Antibody Fv design against a Pedobacter cold-shock protein

The target was a Pedobacter protein of the cold-shock DNA-binding family.

Target sequence: MPKGKVKWYNAERGFGFIAPEDGTEVLFADSEKFLNELQELQVGSVVNYKVLNHKKGKEATDIQLY

Starting Fv, numbered sequentially along each chain: VH: QVQLVQSGAEVKKPGSSVKVSCKASGGFYIGFTISWVRQAPGQGLEWMGGIFPARSFANYAQKFQGRVTITADESTSTAYMELSSLRSEDTAVYYCARQRIVTSQDDDDVAFAIDIWGQGTTVTVSS VL: QSALTQPASVSASPGQSITISCTGTSSDIGGDLSASWYQQHPGKAPKLLIFDVNKRPSGVSHRFSGSKSGNTASLTISGLQAEDEADYYCSSAGNILQQVFGTGTKVTVL

Predicted starting complex, target first:
């Protein structure tokens, strides 16, 4: 599974961005795409995720703490 | 390949409003914002505010809070900036600009950079 | 809220190196906050020159370099050329919807 770090997060709006460990394109991270035991995306968290490729960019799904 | 194309020049009277459009020819991408930056004649760049189109989330510089409204229409890939209660000191070139979130290699970090600028829209406020 | 402070102008002869400073507070540009630099020729939109303190986008000459120490970011132009005559702006952003620009520096090539 890909691994990366949550680098920016707006808790009020429930979204942020993940910087992939391999240095590839940043991913949009929606708090609704976290697995059920997480309440809040936190800056600096190391996470595993799956990549969903949209026509309009990349999104991380199934996000969980590493 | 991606361009930001702005609406044409405007001449306005004090007290009126102006609405400038900014079309992203490649569409809006998840993971970037559209900022609005102005430049009065002979002056520097001044950030006014921006919008994250994927979530219709806008924020404004304190100086413009209450006078500026920034919106985006995803179906037309167009952002808008409306400035109300115009004064002569609002005479400026208004730019839209794409801020991209890029990966920093040193700490698995992200950085913020404006990588694409619109051509600018001249707004003249005169009696 | 306040603009980052830059010198109003810098001039040098072709082939020389110049350094442009960009200073704010710890909350404006200090710490891990990202700094960027923009070049603007007269009558044109700005162009990205340096991002993330010291990184060059594709197509930007290696003559441009950036650094940051404390609350001051610096842009260095080595091997100054006539086409480098322009206005230069630093910028800092700690958030995708929050940004501040420097006061701008006019570079004159003598």
């Amino acid at each position: 599974m890909p691994k990366g770090k949550v680098k920016w997060y707006n808790a009020e709006r429930g979204f942020g961005f993940i910087a992939p460990e391999d240095g590839t394109e940043v991913l949009f991270a929606d708090s609704e795409k976290f697995l059920n035991e997480l309440q809040e995306l936190q800056v600096g968290s190391v996470v595993n995720y799956k990549v969903l490729n949209h026509k309009k960019g990349k999104e991380a799904t199934d996000i969980q703490l590493y | 390949q991606v361009q930001l194309v702005q609406s044409g020049a405007e001449v306005k009277k004090p007290g009126s409003s102006v609405k400038v459009s900014c079309k992203a020819s490649g569409g809006f991408y998840i993971g970037f914002t559209i900022s609005w930056v102005r430049q009065a004649p002979g002056q520097g760049l001044e950030w006014m505010g921006g919008i994250f189109p994927a979530r219709s989330f806008a924020n404004y510089a304190q100086k413009f809070q209450g006078r500026v409204t920034i919106t985006a229409d995803e179906s037309t890939s167009t952002a808008y900036m409306e400035l109300s209660s115009l004064r002569s000191e609002d005479t400026a070139v208004y730019y839209c600009a794409r801020q991209r979130i890029v990966t920093s290699q040193d700490d698995d970090d992200v950085a913020f950079a404006i990588d694409i600028w619109g051509q600018g829209t001249t707004v003249t406020v005169s009696s | 809220q306040s603009a980052l402070t830059q010198p109003a102008s810098v001039s040098a002869s072709p082939g020389q190196s110049i350094t442009i400073s960009c200073t704010g507070t710890s909350s404006d540009i200090g710490g891990d906050l990202s700094a960027s630099w923009y070049q603007q020729h007269p009558g044109k939109a700005p162009k990205l020159l340096i991002f993330d303190v010291n990184k060059r986008p594709s197509g930007v000459s290696h003559r441009f370099s950036g650094s940051k120490s404390g609350n001051t970011a610096s842009l260095t132009i080595s091997g100054l050329q006539a086409e480098d005559e322009a206005d230069y702006y630093c910028s800092s952003a700690g958030n995708i919807l929050q940004q501040v620009f420097g006061t701008g520096t006019k570079v004159t090539v003598l």

However plausible, the structures and binding effects described here were all computed, not measured.

The first variant combined heavy D107→P with light I96→T. The aspartate had no stable target contact, while the isoleucine lay against target W8, F15 and F17. Predicted binding was about the same, and the starting design remained the parent. Proline grazed target K7, threonine held none of the aromatic contacts, and heavy D109 lost its salt bridge to K7. The contacts did not explain why these losses were tolerated.

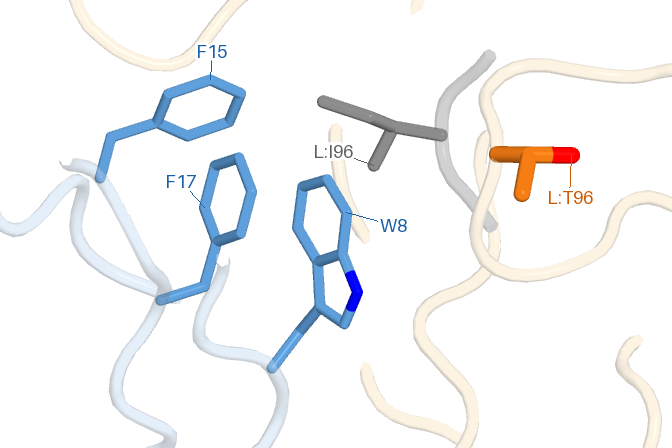
Light I96→T is shown with the old side chain in gray, the new one in orange, and target W8, F15 and F17 in blue. Only one of the repeated predictions is pictured each time, with dashes for its possible hydrogen bonds; the description keeps to bonds found in a majority of the models.

Heavy D108→W and D109→W replaced two CDR-H3 aspartates, the first loosely near target K5, K7 and E21, the second salt-bridged to K7. The variant came out level in the prediction and was not kept. Heavy W108 rested against target G4, K5, E21 and V46 and added hydrogen bonds, while W109 only brushed K7. The new packing may have offset the lost charge pair.

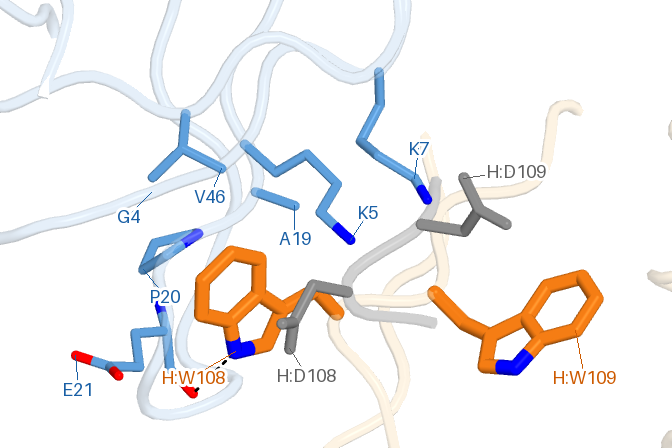
Heavy D108→W and D109→W appear with target K5, K7, E21 and V46.

Heavy T103→L came with light I96→V. The threonine had touched target G23 and hydrogen-bonded to the T24 backbone, and the isoleucine had met the three aromatics. By the model, binding was about as likely as before, so the parent stood. Leucine reached target A19, G23 and V26 without the hydrogen bond, and valine kept only W8, suggesting an even trade.

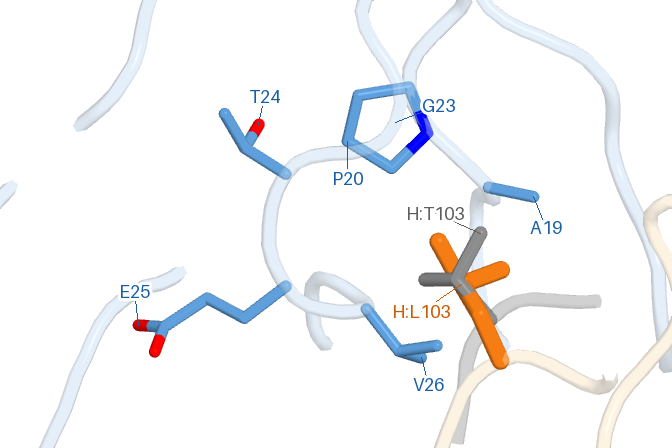
Heavy T103→L is drawn beside target A19, G23, T24 and V26.

Heavy G31→V, heavy R55→I and light N95→I were made together. The glycine had skimmed target F17, and the asparagine had hydrogen-bonded to target W8. The arginine had lain across target F15 and F28, bonded to the R13 backbone and paired with D30. Predicted binding was weaker, and the swaps were dropped. The complex could not be placed reliably. Stripping polar groups from two anchoring residues was a plausible cause, though no swap was isolated.

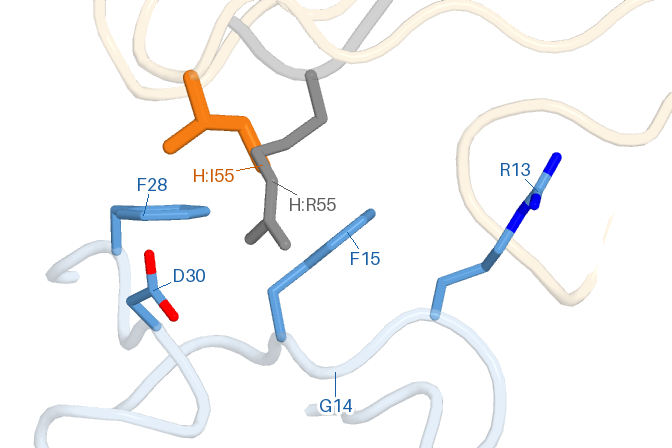
Heavy R55→I is shown among target R13, F15, F28 and D30.

Heavy I30→V shortened a CDR-H1 residue that touched target F28, K56 and G57 and shared a backbone hydrogen bond with K56. It was expected neither to help nor to hurt, and the parent stayed. Valine lost G57 but retained F28, K56 and the bond, so the missing methyl group apparently contributed little.

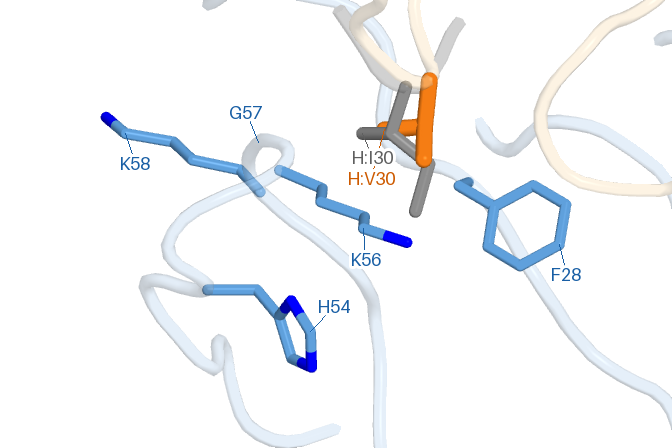
Heavy I30→V appears next to target F28, K56 and G57.

The next variant carried heavy I30→R, F52→Q and R55→Y. All three old residues had contacted target F28, with the phenylalanine also meeting F15 and F17 and the arginine pairing with D30. This variant came out behind in the prediction and was set aside. No dependable binding geometry emerged. Polar side chains at heavy 30 and 52 may have suited the aromatic surface poorly, and losing the charge at heavy 55 may also have mattered.

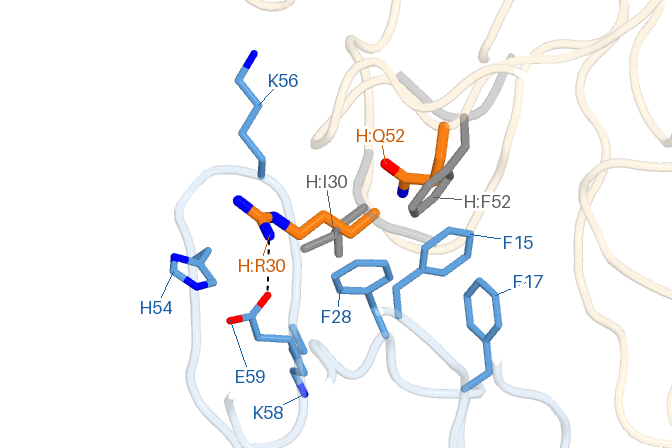
Heavy I30→R and F52→Q are drawn with target F15, F17, F28 and K56.

Light I96→M put a flexible, unbranched side chain where isoleucine had met target W8, F15 and F17. Predicted binding hardly moved, and isoleucine stayed. Methionine touched only F17, another hint that this parent did not need all three contacts.

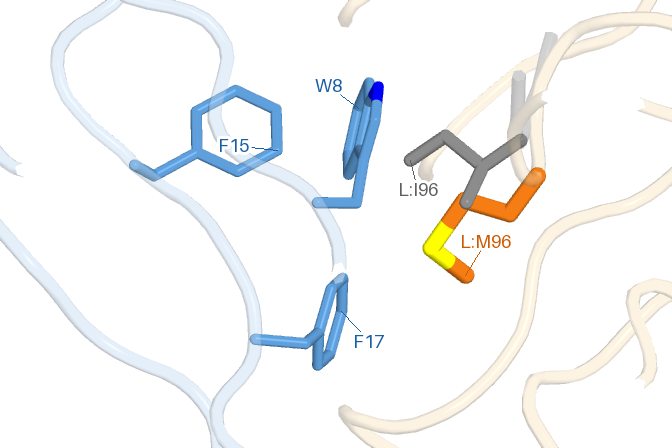
Light I96→M is shown facing target W8, F15 and F17.

Heavy I30→Y, heavy T103→Y and light I96→L altered three loops at once. The old residues had contacted, respectively, target F28, K56 and G57; G23 and T24; and W8, F15 and F17. The combination was predicted to strengthen binding and became the parent. Heavy Y30 kept the earlier contacts and extended to target H54 and K58, heavy Y103 lay against K7, A19 and V26, and light L96 held all three aromatics. Heavy D108 took over the K7 salt bridge from D109. The broad tyrosine rings probably covered more surface, but the gain could not be assigned to one swap.

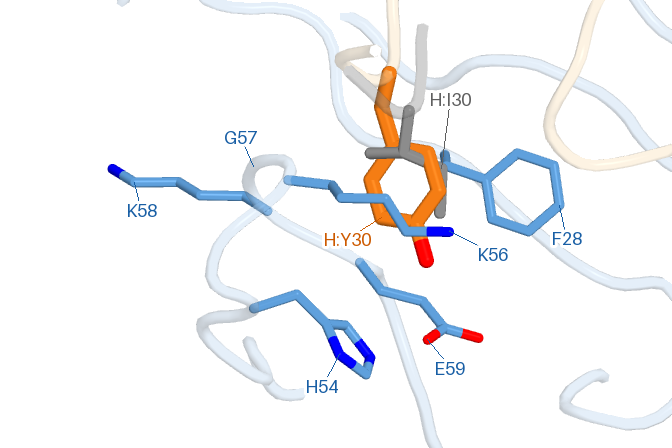
Heavy I30→Y appears with target F28, H54, K56, G57 and K58.

Light L96→A cut the side chain lying against target W8, F15 and F17 down to a methyl group. The variant was less likely to bind, by the model, and leucine was retained. Its placement on the target was uncertain. Since threonine, valine and methionine had been tolerated in the earlier parent, the position seemed to need some bulk more than one exact shape.

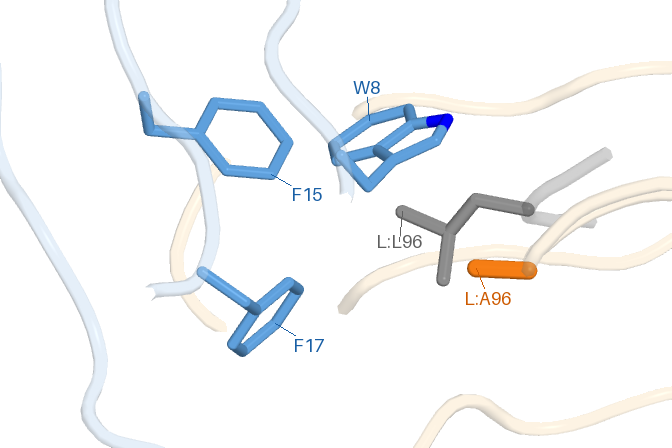
Light L96→A is drawn near target W8, F15 and F17.

Heavy F52→L was paired with heavy Q105→L. The phenylalanine had spanned target F15, F17 and F28, whereas the glutamine only skirted D22 and G23. The prediction was essentially unchanged, and neither swap was kept. Heavy L52 retained F15 and F17, heavy L105 stayed peripheral, and heavy F57 picked up target W8. A ring at heavy 52 thus appeared dispensable in this setting.

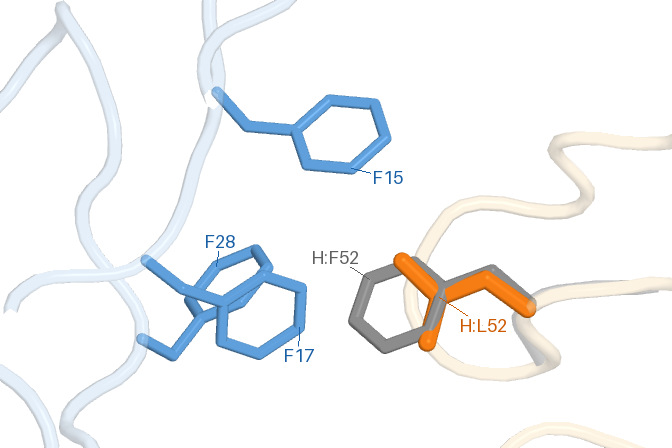
Heavy F52→L is shown against target F15, F17 and F28.

Heavy Y30→P replaced the tyrosine that contacted target F28, H54, K56, G57 and K58 and bonded to the K56 backbone. Predicted binding was far weaker, so the parent stood. The model settled on no reliable complex. Proline lacks tyrosine's reach, has no backbone NH and restricts loop shape, any of which could have disrupted this site.

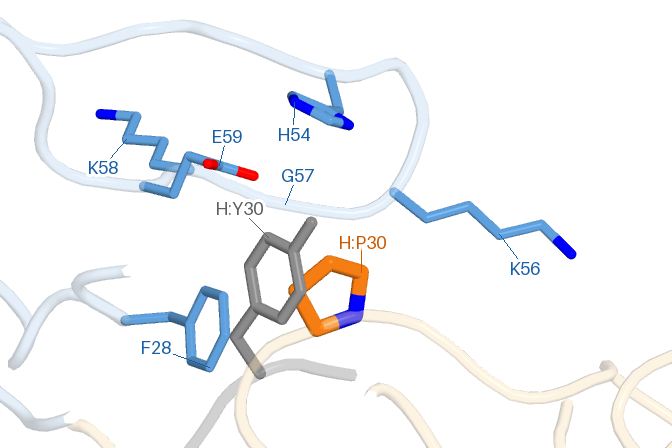
Heavy Y30→P appears beside target F28, H54, K56 and K58.

Heavy R55→F exchanged an arginine that, in this parent, lay over target F15 and F28 and hydrogen-bonded to the R13 and G14 backbone. The swap was expected to hurt greatly and was discarded. New contacts could not be assigned with confidence. A ring might seem suited to aromatic neighbours, but it offers neither charge nor hydrogen-bond donors, which this position probably needed.

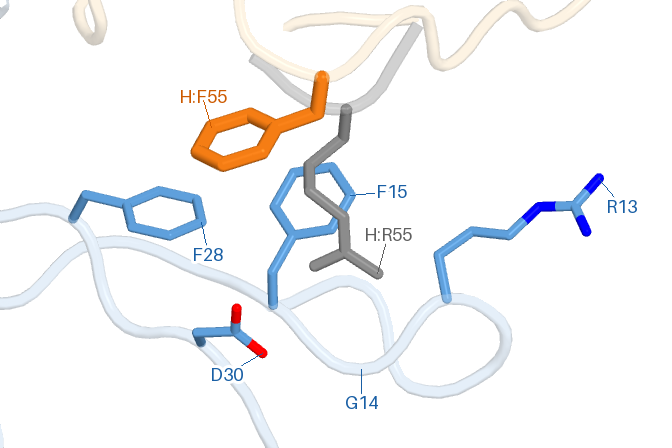
Heavy R55→F is drawn with target R13, G14, F15, F28 and D30.

Heavy Y30→Q put a polar amide in place of the ring that stretched from target F28 to the H54–K58 segment. It came out far behind in the prediction, and tyrosine stayed. The binding geometry was again unresolved. Glutamine can make ordinary backbone hydrogen bonds, so the result pointed to a need for nonpolar packing, which isoleucine and valine had also supplied.

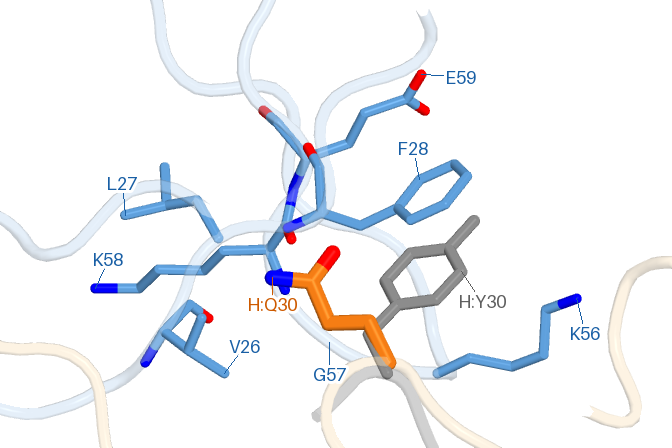
Heavy Y30→Q, laid onto the parent's pose, is shown with target F28, K56, G57 and K58.

Heavy F52→I, heavy D108→G and light L96→I followed. The phenylalanine and leucine had together covered target W8, F15, F17 and F28, and the aspartate had formed salt bridges with K5 and K7. The set was predicted to weaken binding and was not carried forward. It gave no trustworthy structure of the complex. Lost charge pairs, a looser CDR-H3 or a poor fit of β-branched isoleucine at heavy 52 were all possible causes.

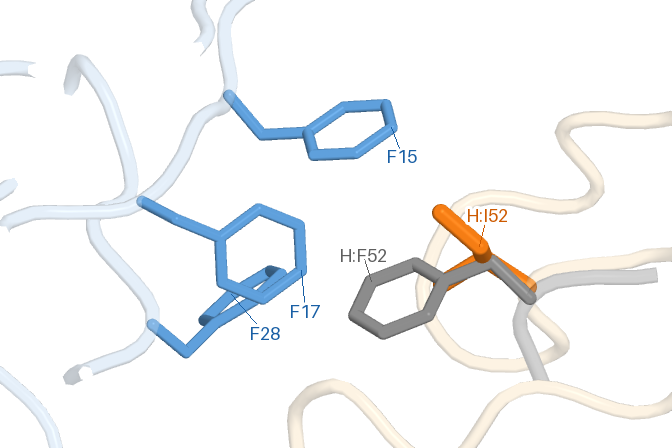
Heavy F52→I appears among target F15, F17 and F28.

Another variant joined heavy Y29→F, Y30→L and S104→N. Heavy Y29 had leaned on target K56, Y30 had bridged F28 and the segment around K56, and S104 had no lasting contact. Binding was less likely, by the model, and the parent was kept. Heavy F29 still met K56 and N104 remained free, while L30 held only F28 and the backbone bond. The reduced coverage at heavy 30 was the likeliest explanation, although it was not tested alone.

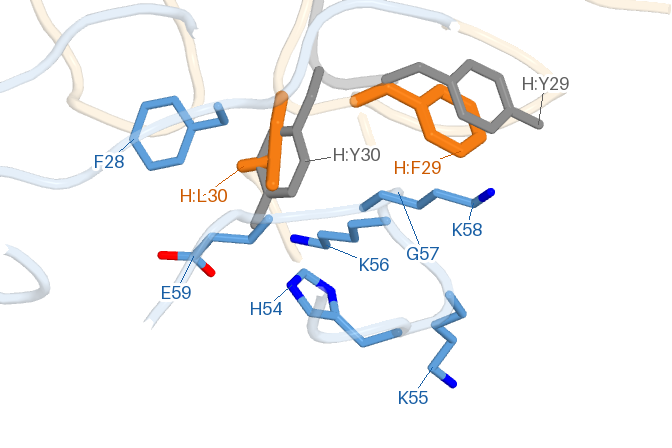
Heavy Y30→L and Y29→F are drawn beside target F28, H54, K56 and K58.

Heavy G31→L was combined with heavy R55→K. The glycine had no stable contact in this parent, and the arginine had engaged target F15, F28 and the R13 and G14 backbone. Predicted binding was much stronger, and this variant became the parent. Leucine reached target F17, E25 and V26, while lysine kept F15 and F28 and formed a salt bridge with D30. Elsewhere, heavy V110 shifted from target K7 to W8, and heavy D108 lost its bridge to K5. Filling unused space and pairing the charge could both have helped, and their shares were not separable.

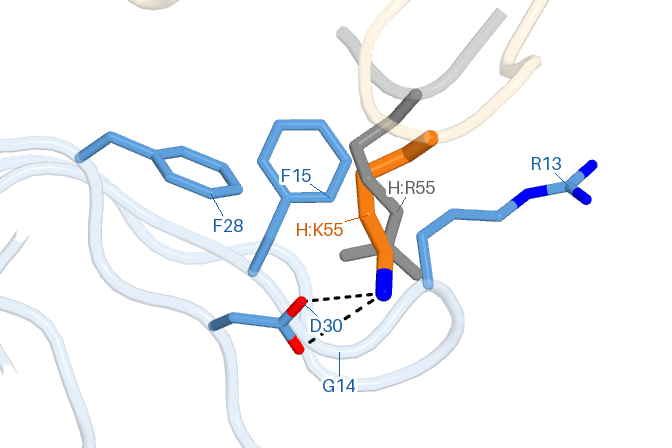
Heavy R55→K is shown with target R13, G14, F15, F28 and D30.

Heavy V110→L lengthened a CDR-H3 side chain that rested only on target W8. It came out ahead in the prediction and was carried forward as the parent. Leucine kept W8 and added K7, F17 and V26. The gain belonged to this swap alone, probably because the longer side chain reached further across the hydrophobic patch.

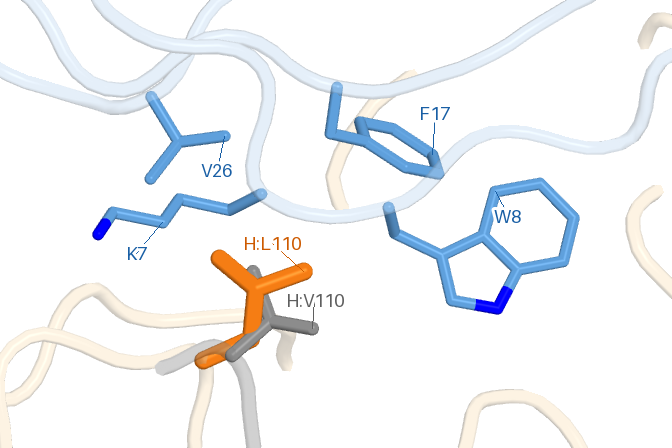
Heavy V110→L appears against target K7, W8, F17 and V26.

Heavy Y30→M came with heavy S56→N. The tyrosine had contacted target F28, H54, K56 and G57, and the serine had made a backbone hydrogen bond to target R13. The pair was expected to hurt and was not adopted. Methionine kept most of the contacts, trading G57 for E59, while asparagine only brushed R13. Either the loss of a rigid ring or the lost hydrogen bond could have been responsible.

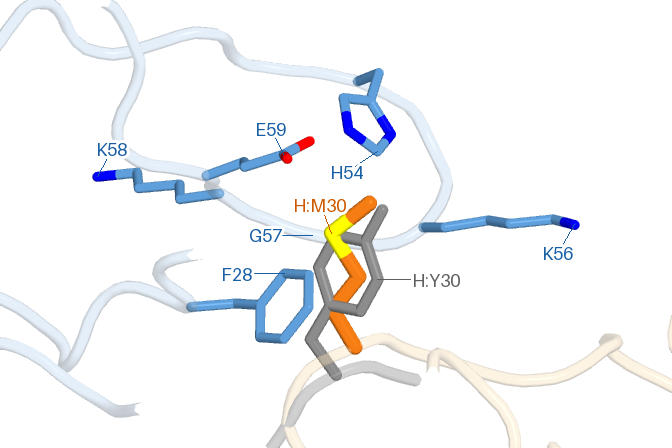
Heavy Y30→M is drawn near target F28, H54, K56, G57 and E59.

The best design overall carried heavy I30→Y, G31→L, R55→K, T103→Y and V110→L, together with light I96→L. Its predicted binding was far stronger than that of the starting Fv, and its interface was modelled with confidence.

Final Fv: VH: QVQLVQSGAEVKKPGSSVKVSCKASGGFYYLFTISWVRQAPGQGLEWMGGIFPAKSFANYAQKFQGRVTITADESTSTAYMELSSLRSEDTAVYYCARQRIVYSQDDDDLAFAIDIWGQGTTVTVSS VL: QSALTQPASVSASPGQSITISCTGTSSDIGGDLSASWYQQHPGKAPKLLIFDVNKRPSGVSHRFSGSKSGNTASLTISGLQAEDEADYYCSSAGNLLQQVFGTGTKVTVL

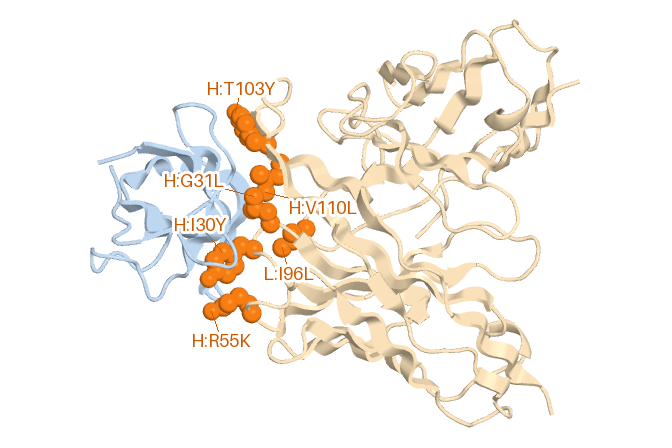
The whole final complex is shown with the target in pale blue, the binder in pale orange and the side chains that differ from the start as orange spheres.

The predictions favored hydrophobic coverage of the target's aromatic face, formed by W8, F15, F17 and F28, and of neighbouring V26. Heavy L31, F52, F57 and L110 and light L96 supplied it, with leucine at heavy 110 the only gain shown in isolation. Heavy 30 did best as a tyrosine reaching from target F28 to the K56 loop, with its backbone hydrogen bond intact. Heavy 55 favored a long, positively charged side chain, lysine in the best design, that could cross target F15 and F28 and end at D30. Around this core, heavy E74, R100 and D108 paired with target K56, E25 and K7, and light N95 hydrogen-bonded to W8, though none was tested singly.

The predictions argued most clearly against proline or glutamine at heavy 30, phenylalanine at heavy 55 and alanine at light 96. Other uncharged residues at heavy 55, and arginine, leucine or methionine at heavy 30, were disfavored only alongside other swaps. The heavy 103–109 stretch accepted several different side chains, but added contacts there did not by themselves ensure stronger predicted binding.